# Designing a nanobody against Halomonas FlhE

How does a binder grip a surface where nonpolar side chains lie beside charges of both signs? On the flagellar protein FlhE from Halomonas, the site combines strands bearing tryptophan and cysteines with loops bearing aspartate, glutamate and arginine. Polar groups that give up water on binding generally need new partners.

Target sequence: MLGYWRYAISILVLALGLSAYAQGASSSWVTQVPGLMVVMSDRASRSEPVRPPAGATTPAAVIERVQWQYQHAPGAALQAWLCHPERCVSLSGMRGETRALSGISATTPLHFQFALNPGQRPVSVKGLQMIVDYQ

Starting nanobody: QVQLVETGGGLVQAGGSLRLSCATSGFEAGYFPSGWYRQAPGKERELVASIGLGGITKYADSVKGRFTISRDNAKNTISLEMNSLKPDDTAVYYCNIRRGDDDAYSNWGQGTQVTVSS

Folding the sequences together gives this model.
Amino acid sequence: MLGYWRYAISILVLALGLSAYAQGASSSWVTQVPGLMVVMSDRASRSEPVRPPAGATTPAAVIERVQWQYQHAPGAALQAWLCHPERCVSLSGMRGETRALSGISATTPLHFQFALNPGQRPVSVKGLQMIVDYQ
Amino acid sequence: QVQLVETGGGLVQAGGSLRLSCATSGFEAGYFPSGWYRQAPGKERELVASIGLGGITKYADSVKGRFTISRDNAKNTISLEMNSLKPDDTAVYYCNIRRGDDDAYSNWGQGTQVTVSS
């Protein structure tokens, strides 16, 4: 009789522990914004704001991780950043992820920013998307 | 390439005022967060004031209420108005444009010396 009770309590605690791990998982939102033509090397071409969809976050939500992507023609090269008003992150390649914005508000709009390297021809970028994991 | 030139430093008596100016070229400063830093001999460089993309300013506790950062995007300049100067404000002052997580060190000018006599 006592052995079953002790096992039942242990099983309940383990189940609650597993539920706590599942409840600690990050939530996410995804937003796409229109492409743009990058024409300047001495200033950024800024994307439309990347905002959480309506009702996706709470005012207290903070960024854990941002996954990003964009596309341009093969052989083109440009400078790219992912910007929050307080901090920009340099982007390498056409897709990736970063935790450099971790702990910043997830409700503040983000932007892509692009610039040509000096002497480059204009570059069209498209497929602009962010996936923001938040808590 | 981004270039930064700090001006406006000098010798001033305690309680005096100075205005520092940072002329930026090669890239428009208004597209990135910007700031003023200072370094006294034998100390690490420290943030004095920053201004974000939306114009939100932040200040070190030691200068809050005495210093004001501003940015003029049309003139491509970042300014630091320094009032009620103290001897502890003596340092070389640098401006910086933060374009990425590694850019804080690559966009420094020569700085401008501020010396506050007692």

All structures and binding effects here come from computation, and none is an experimental finding. Numbering is sequential along each chain, with no antibody scheme. Each round mutates the template, meaning the best design so far.

## Round 1: Y31→K

The binder bearing Y31→K in CDR1 is predicted to engage the target far less tightly than the template does. Tyrosine rests against target R43 and A44, while its backbone hydrogen-bonds to target Q113. With lysine, no reliable binding arrangement emerges. A positive charge beside R43 is a plausible cause.

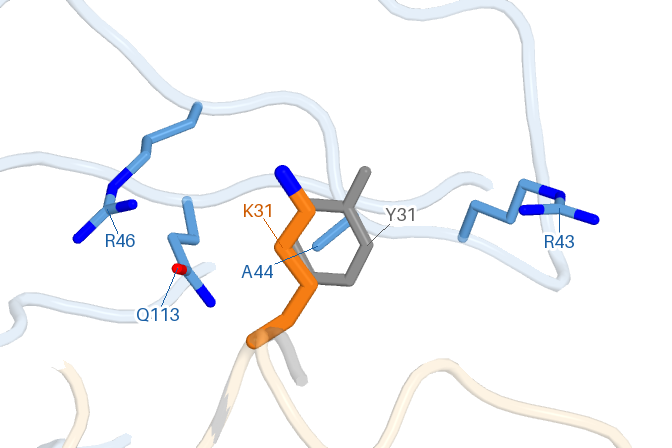
Y31→K near target R43, A44, R46 and Q113, with the old side chain gray, the new one orange and target residues blue. Each close-up shows one of several predicted models, with close polar atoms joined by dashes; the text follows the consensus of the predictions, so the two can differ.

## Round 2: R99→S

Predicted affinity following R99→S in CDR3 turns out much lower. The arginine hydrogen-bonds through its backbone to target W81, whereas the serine variant finds no dependable placement. Serine has the same backbone, so that contact alone does not explain the loss.

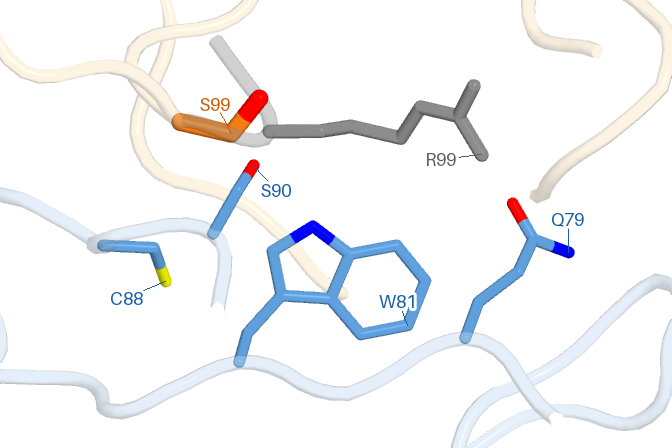
R99→S near target Q79, W81, C88 and S90.

## Round 3: G26→I

Taken alone, the G26→I variant may well bind far less tightly than the template, according to the model. This CDR1 glycine only grazes target S41 and D42, and with isoleucine the docking becomes uncertain. Such faint contacts explain little, though the loop may need glycine's backbone freedom.

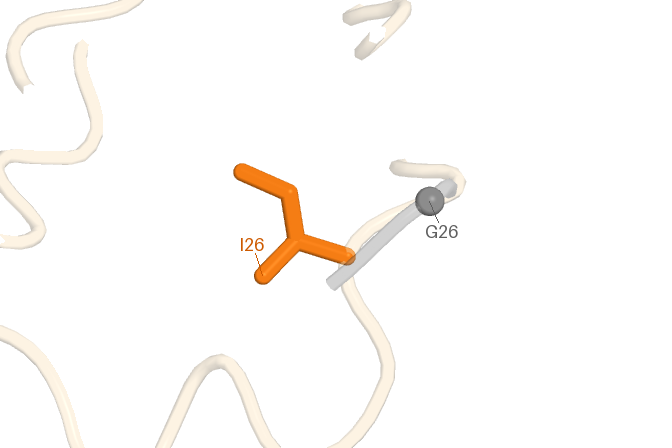
G26→I laid onto the template's pose, with no target residue near enough to draw.

## Round 4: Y31→F

Y31→F likely leaves predicted binding on par with the template, which stays in place. Phenylalanine keeps the packing against target R43 and A44 and the backbone bond to Q113. The tyrosine hydroxyl therefore seems dispensable.

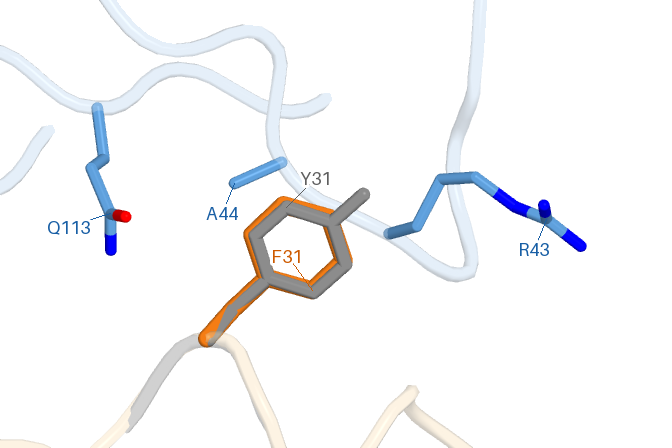
Y31→F beside target R43, A44 and Q113.

## Round 5: G26→Y and F27→N

The binder bearing G26→Y and F27→N is expected to hold the target much more loosely. In the template's CDR1, F27 spreads across target S41 through A44, W81 and A115. The variant has no convincing bound position. Trading that broad ring for a small amide could be costly, but so could replacing the glycine.

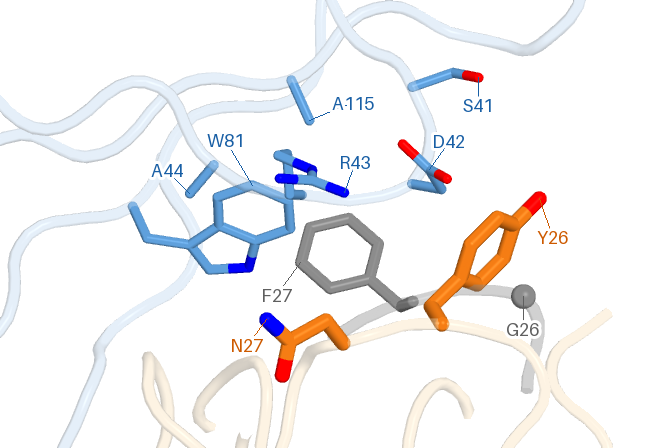
G26→Y and F27→N laid onto the template's pose, near target D42, R43, W81 and A115.

## Round 6: Y31→S

Computed affinity following Y31→S turns out higher, and this variant becomes the template. Serine gives up the ring's contact with target R43, keeps those with A44 and Q113, and adds a hydrogen bond to the A44 backbone. Its short reach apparently places a hydroxyl where tyrosine cannot. The gain comes even though binder F27 loses contact with target W81.

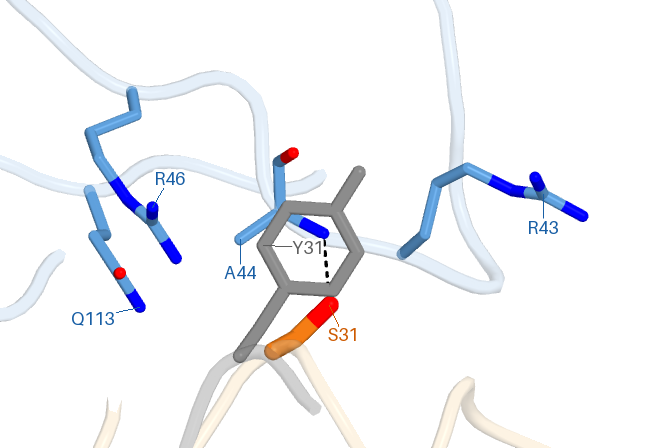
Y31→S near target R43, A44, R46 and Q113.

## Round 7: S31→H and F32→Y

Together, S31→H and F32→Y may well weaken binding greatly, the model suggests, and it yields no trustworthy complex. Histidine removes the hydroxyl that bonds to target A44. Tyrosine adds one to a CDR1 ring that lies against target W81 and C88, where it might lack a partner. Either could be responsible.

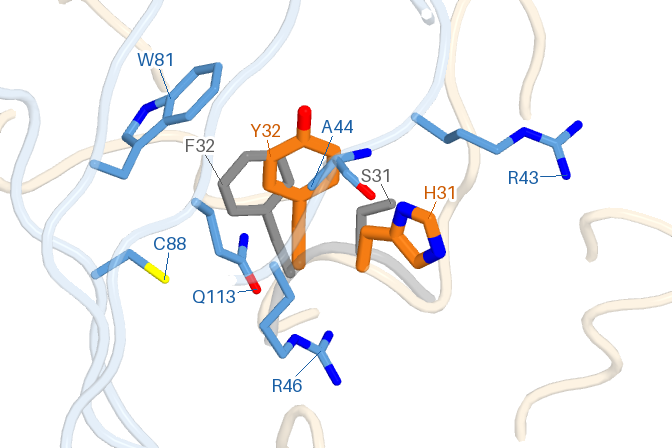
S31→H and F32→Y laid onto the template's pose, near target A44, W81, C88 and Q113.

## Round 8: F27→G

F27→G likely makes a poorer binder than the template, by prediction. Phenylalanine packs against target D42, R43 and A115, while glycine merely brushes the first two. Neighbors suffer too: binder E28 loses its backbone bond to target D42 and its packing on R43, and binder S31 no longer packs against A44. The ring appears to seat this whole stretch of CDR1.

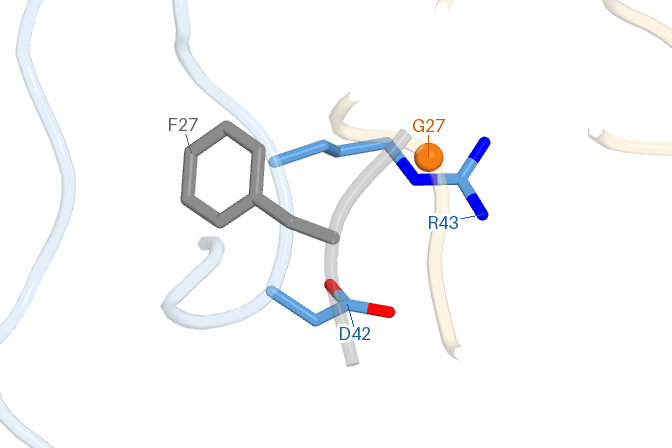
F27→G near target D42 and R43, with the old binder laid onto the new pose.

## Round 9: E28→K and R98→L

With E28→K and R98→L, the binder is predicted to engage far less tightly, and its placement is unresolved. E28 in CDR1 bonds backbone to backbone with target D42 and lies against R43, while R98 in CDR3 only skims target E86 and C88. Reversing a charge beside R43 could create repulsion, but the leucine may also contribute.

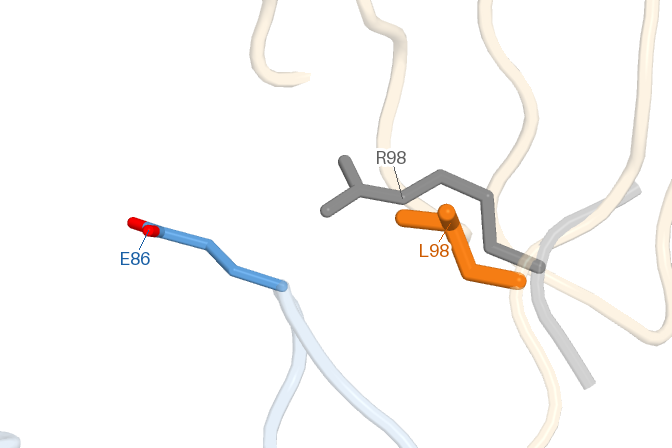
R98→L laid onto the template's pose, near target E86.

## Round 10: K58→H

Modelled affinity following K58→H in CDR2 is essentially unchanged, so the template keeps lysine. Its salt bridge with target E86 becomes a hydrogen bond from histidine, packing on E86 persists, and binder P33 gains contact with target R87. A polar partner seems sufficient here, even without a full charge.

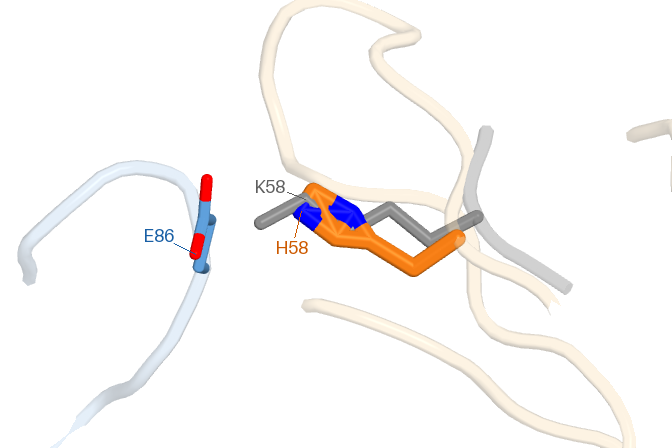
K58→H beside target E86.

## Round 11: R99→I and G100→V

The variant with R99→I and G100→V may well bind more tightly in the model, and it becomes the template. Isoleucine exchanges arginine's backbone bond to target W81 for packing against W81, C88 and S90. Where glycine hardly met the target, valine contacts target R87 and A100 and forms backbone-to-backbone hydrogen bonds with C88 and S90.

Both new side chains are β-branched and favor extended backbones, which may help CDR3 pair with the target strand. Binder F27 also regains target W81, and binder P33 picks up P85 and R87. The credit belongs to the pair, since neither mutation is tested alone.

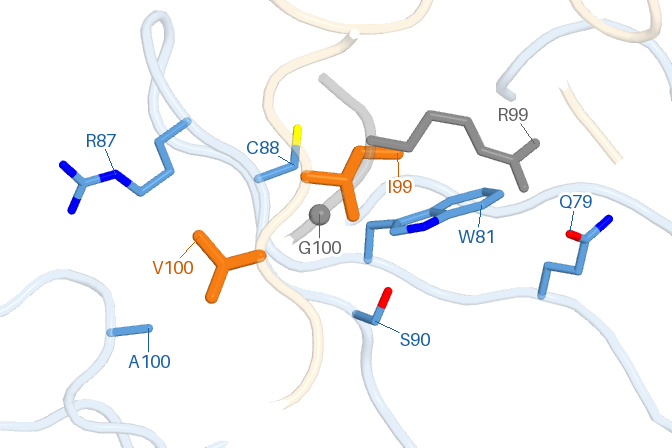
R99→I and G100→V near target W81, R87, C88, S90 and A100.

## Round 12: G26→I and F27→P

G26→I with F27→P is predicted to give a poorer binder than the template. Isoleucine makes no lasting target contact, and proline retains only a light touch on target D42 and R43, giving up A44, W81 and A115. This fits a need for the aromatic ring, although G26→I is unfavorable by itself in round 3.

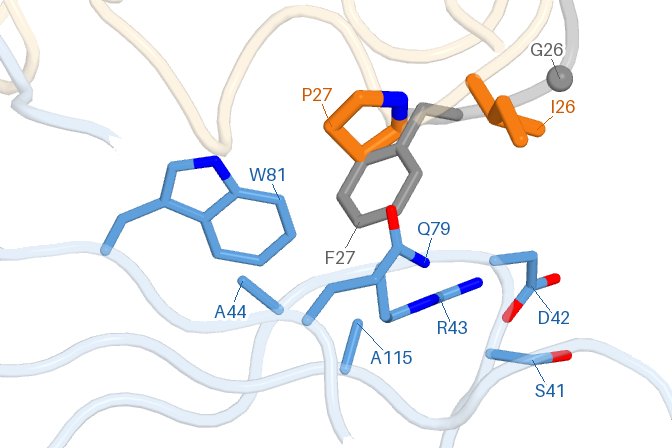
G26→I and F27→P near target D42, R43, A44, W81 and A115.

## Round 13: P33→A and D101→N

The binder bearing P33→A and D101→N is computed to engage much less tightly. P33 in CDR1 covers target P85 through C88, and D101 in CDR3 rests on target S90. Neither replacement holds a steady contact, the binder shifts, and its V100 leaves target A100. Losing proline's rigidity and surface could explain this, though the lost charge may matter too.

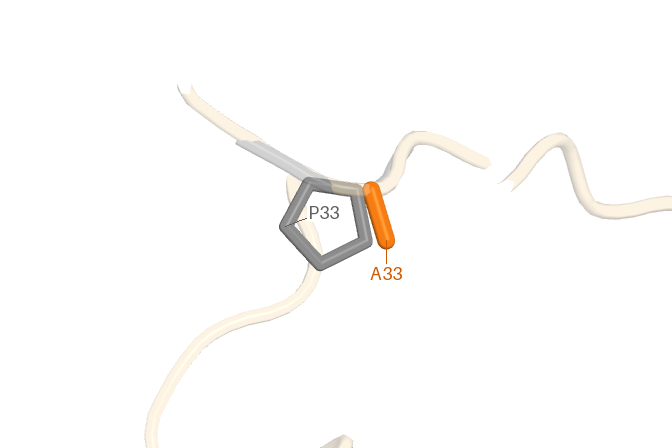
P33→A with the old binder laid onto the new pose, and no target residue near enough to draw.

## Round 14: L53→Y and R98→L

Predicted affinity following L53→Y and R98→L falls sharply. L53 in CDR2 packs against target C83 and P85 and bonds to the P85 backbone. Tyrosine stays against P85 and reaches target R46, H84 and H111, hydrogen-bonding to the last, but loses C83 and the backbone bond.

Leucine at binder position 98 keeps the backbone pairing with target C88 and removes a like charge near R87, yet drops arginine's hydrogen bond to the E86 backbone. Binder V100 also loses target A100. The new contacts apparently fail to repay these losses, which cannot be apportioned between the mutations.

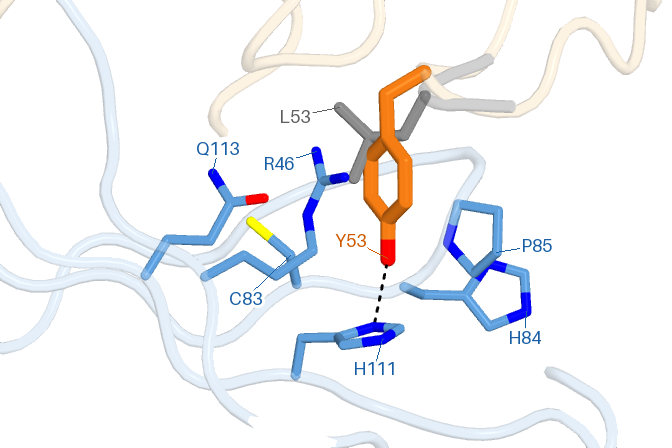
L53→Y near target R46, C83, H84, P85 and H111.

## Round 15: V100→E

Taken alone, V100→E may well bind less tightly than the template, the prediction indicates. Glutamate keeps valine's packing on target R87 and A100 and its backbone bond to C88, and adds a salt bridge with R87. However, the backbone bond to target S90 disappears. Strand pairing seems worth more here than an added ion pair.

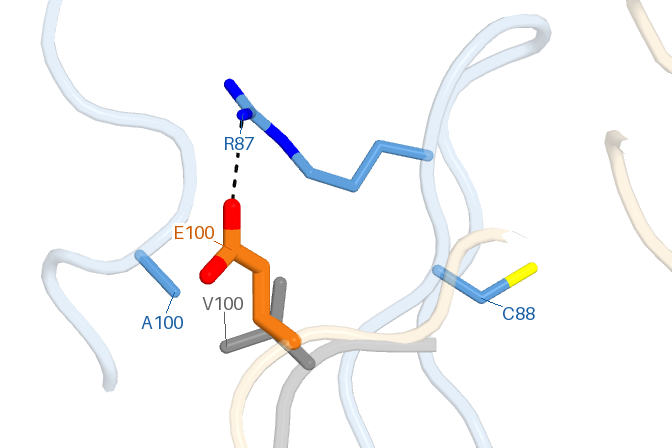
V100→E beside target R87, C88 and A100.

## The resulting design

The best design is the round 11 template, carrying Y31→S, R99→I and G100→V. It is predicted to bind far better than the starting nanobody, with a confidently modelled interface.

Final sequence: QVQLVETGGGLVQAGGSLRLSCATSGFEAGSFPSGWYRQAPGKERELVASIGLGGITKYADSVKGRFTISRDNAKNTISLEMNSLKPDDTAVYYCNIRIVDDDAYSNWGQGTQVTVSS

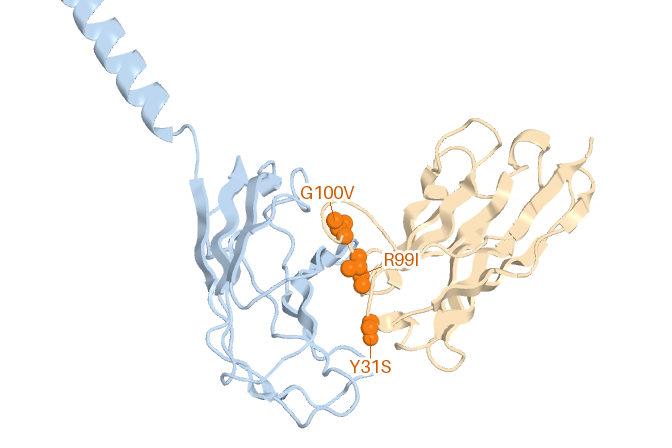
The final complex, with the target pale blue, the binder pale orange and side chains that differ from the start as orange spheres.

## What this target wants

The predictions favor nonpolar cover for target W81 and C88, supplied by binder F27, F32 and I99, alongside a β-branched V100 whose backbone pairs with target C88 and S90. In CDR1 they favor glycine at 26, an aromatic ring at 27 and a small hydroxyl at 31 facing target A44.

Binder E28 complements target R43, and either lysine or histidine at binder position 58 suits target E86. Binder P33, L53 and R98 hold the stretch from target P85 to C88 and are worth retaining, though they are changed only in paired mutations.

The predictions disfavor lysine near target R43, bulk at binder position 26, loss of the ring at 27, serine at 99, and new side-chain contacts that come at the expense of backbone hydrogen bonds.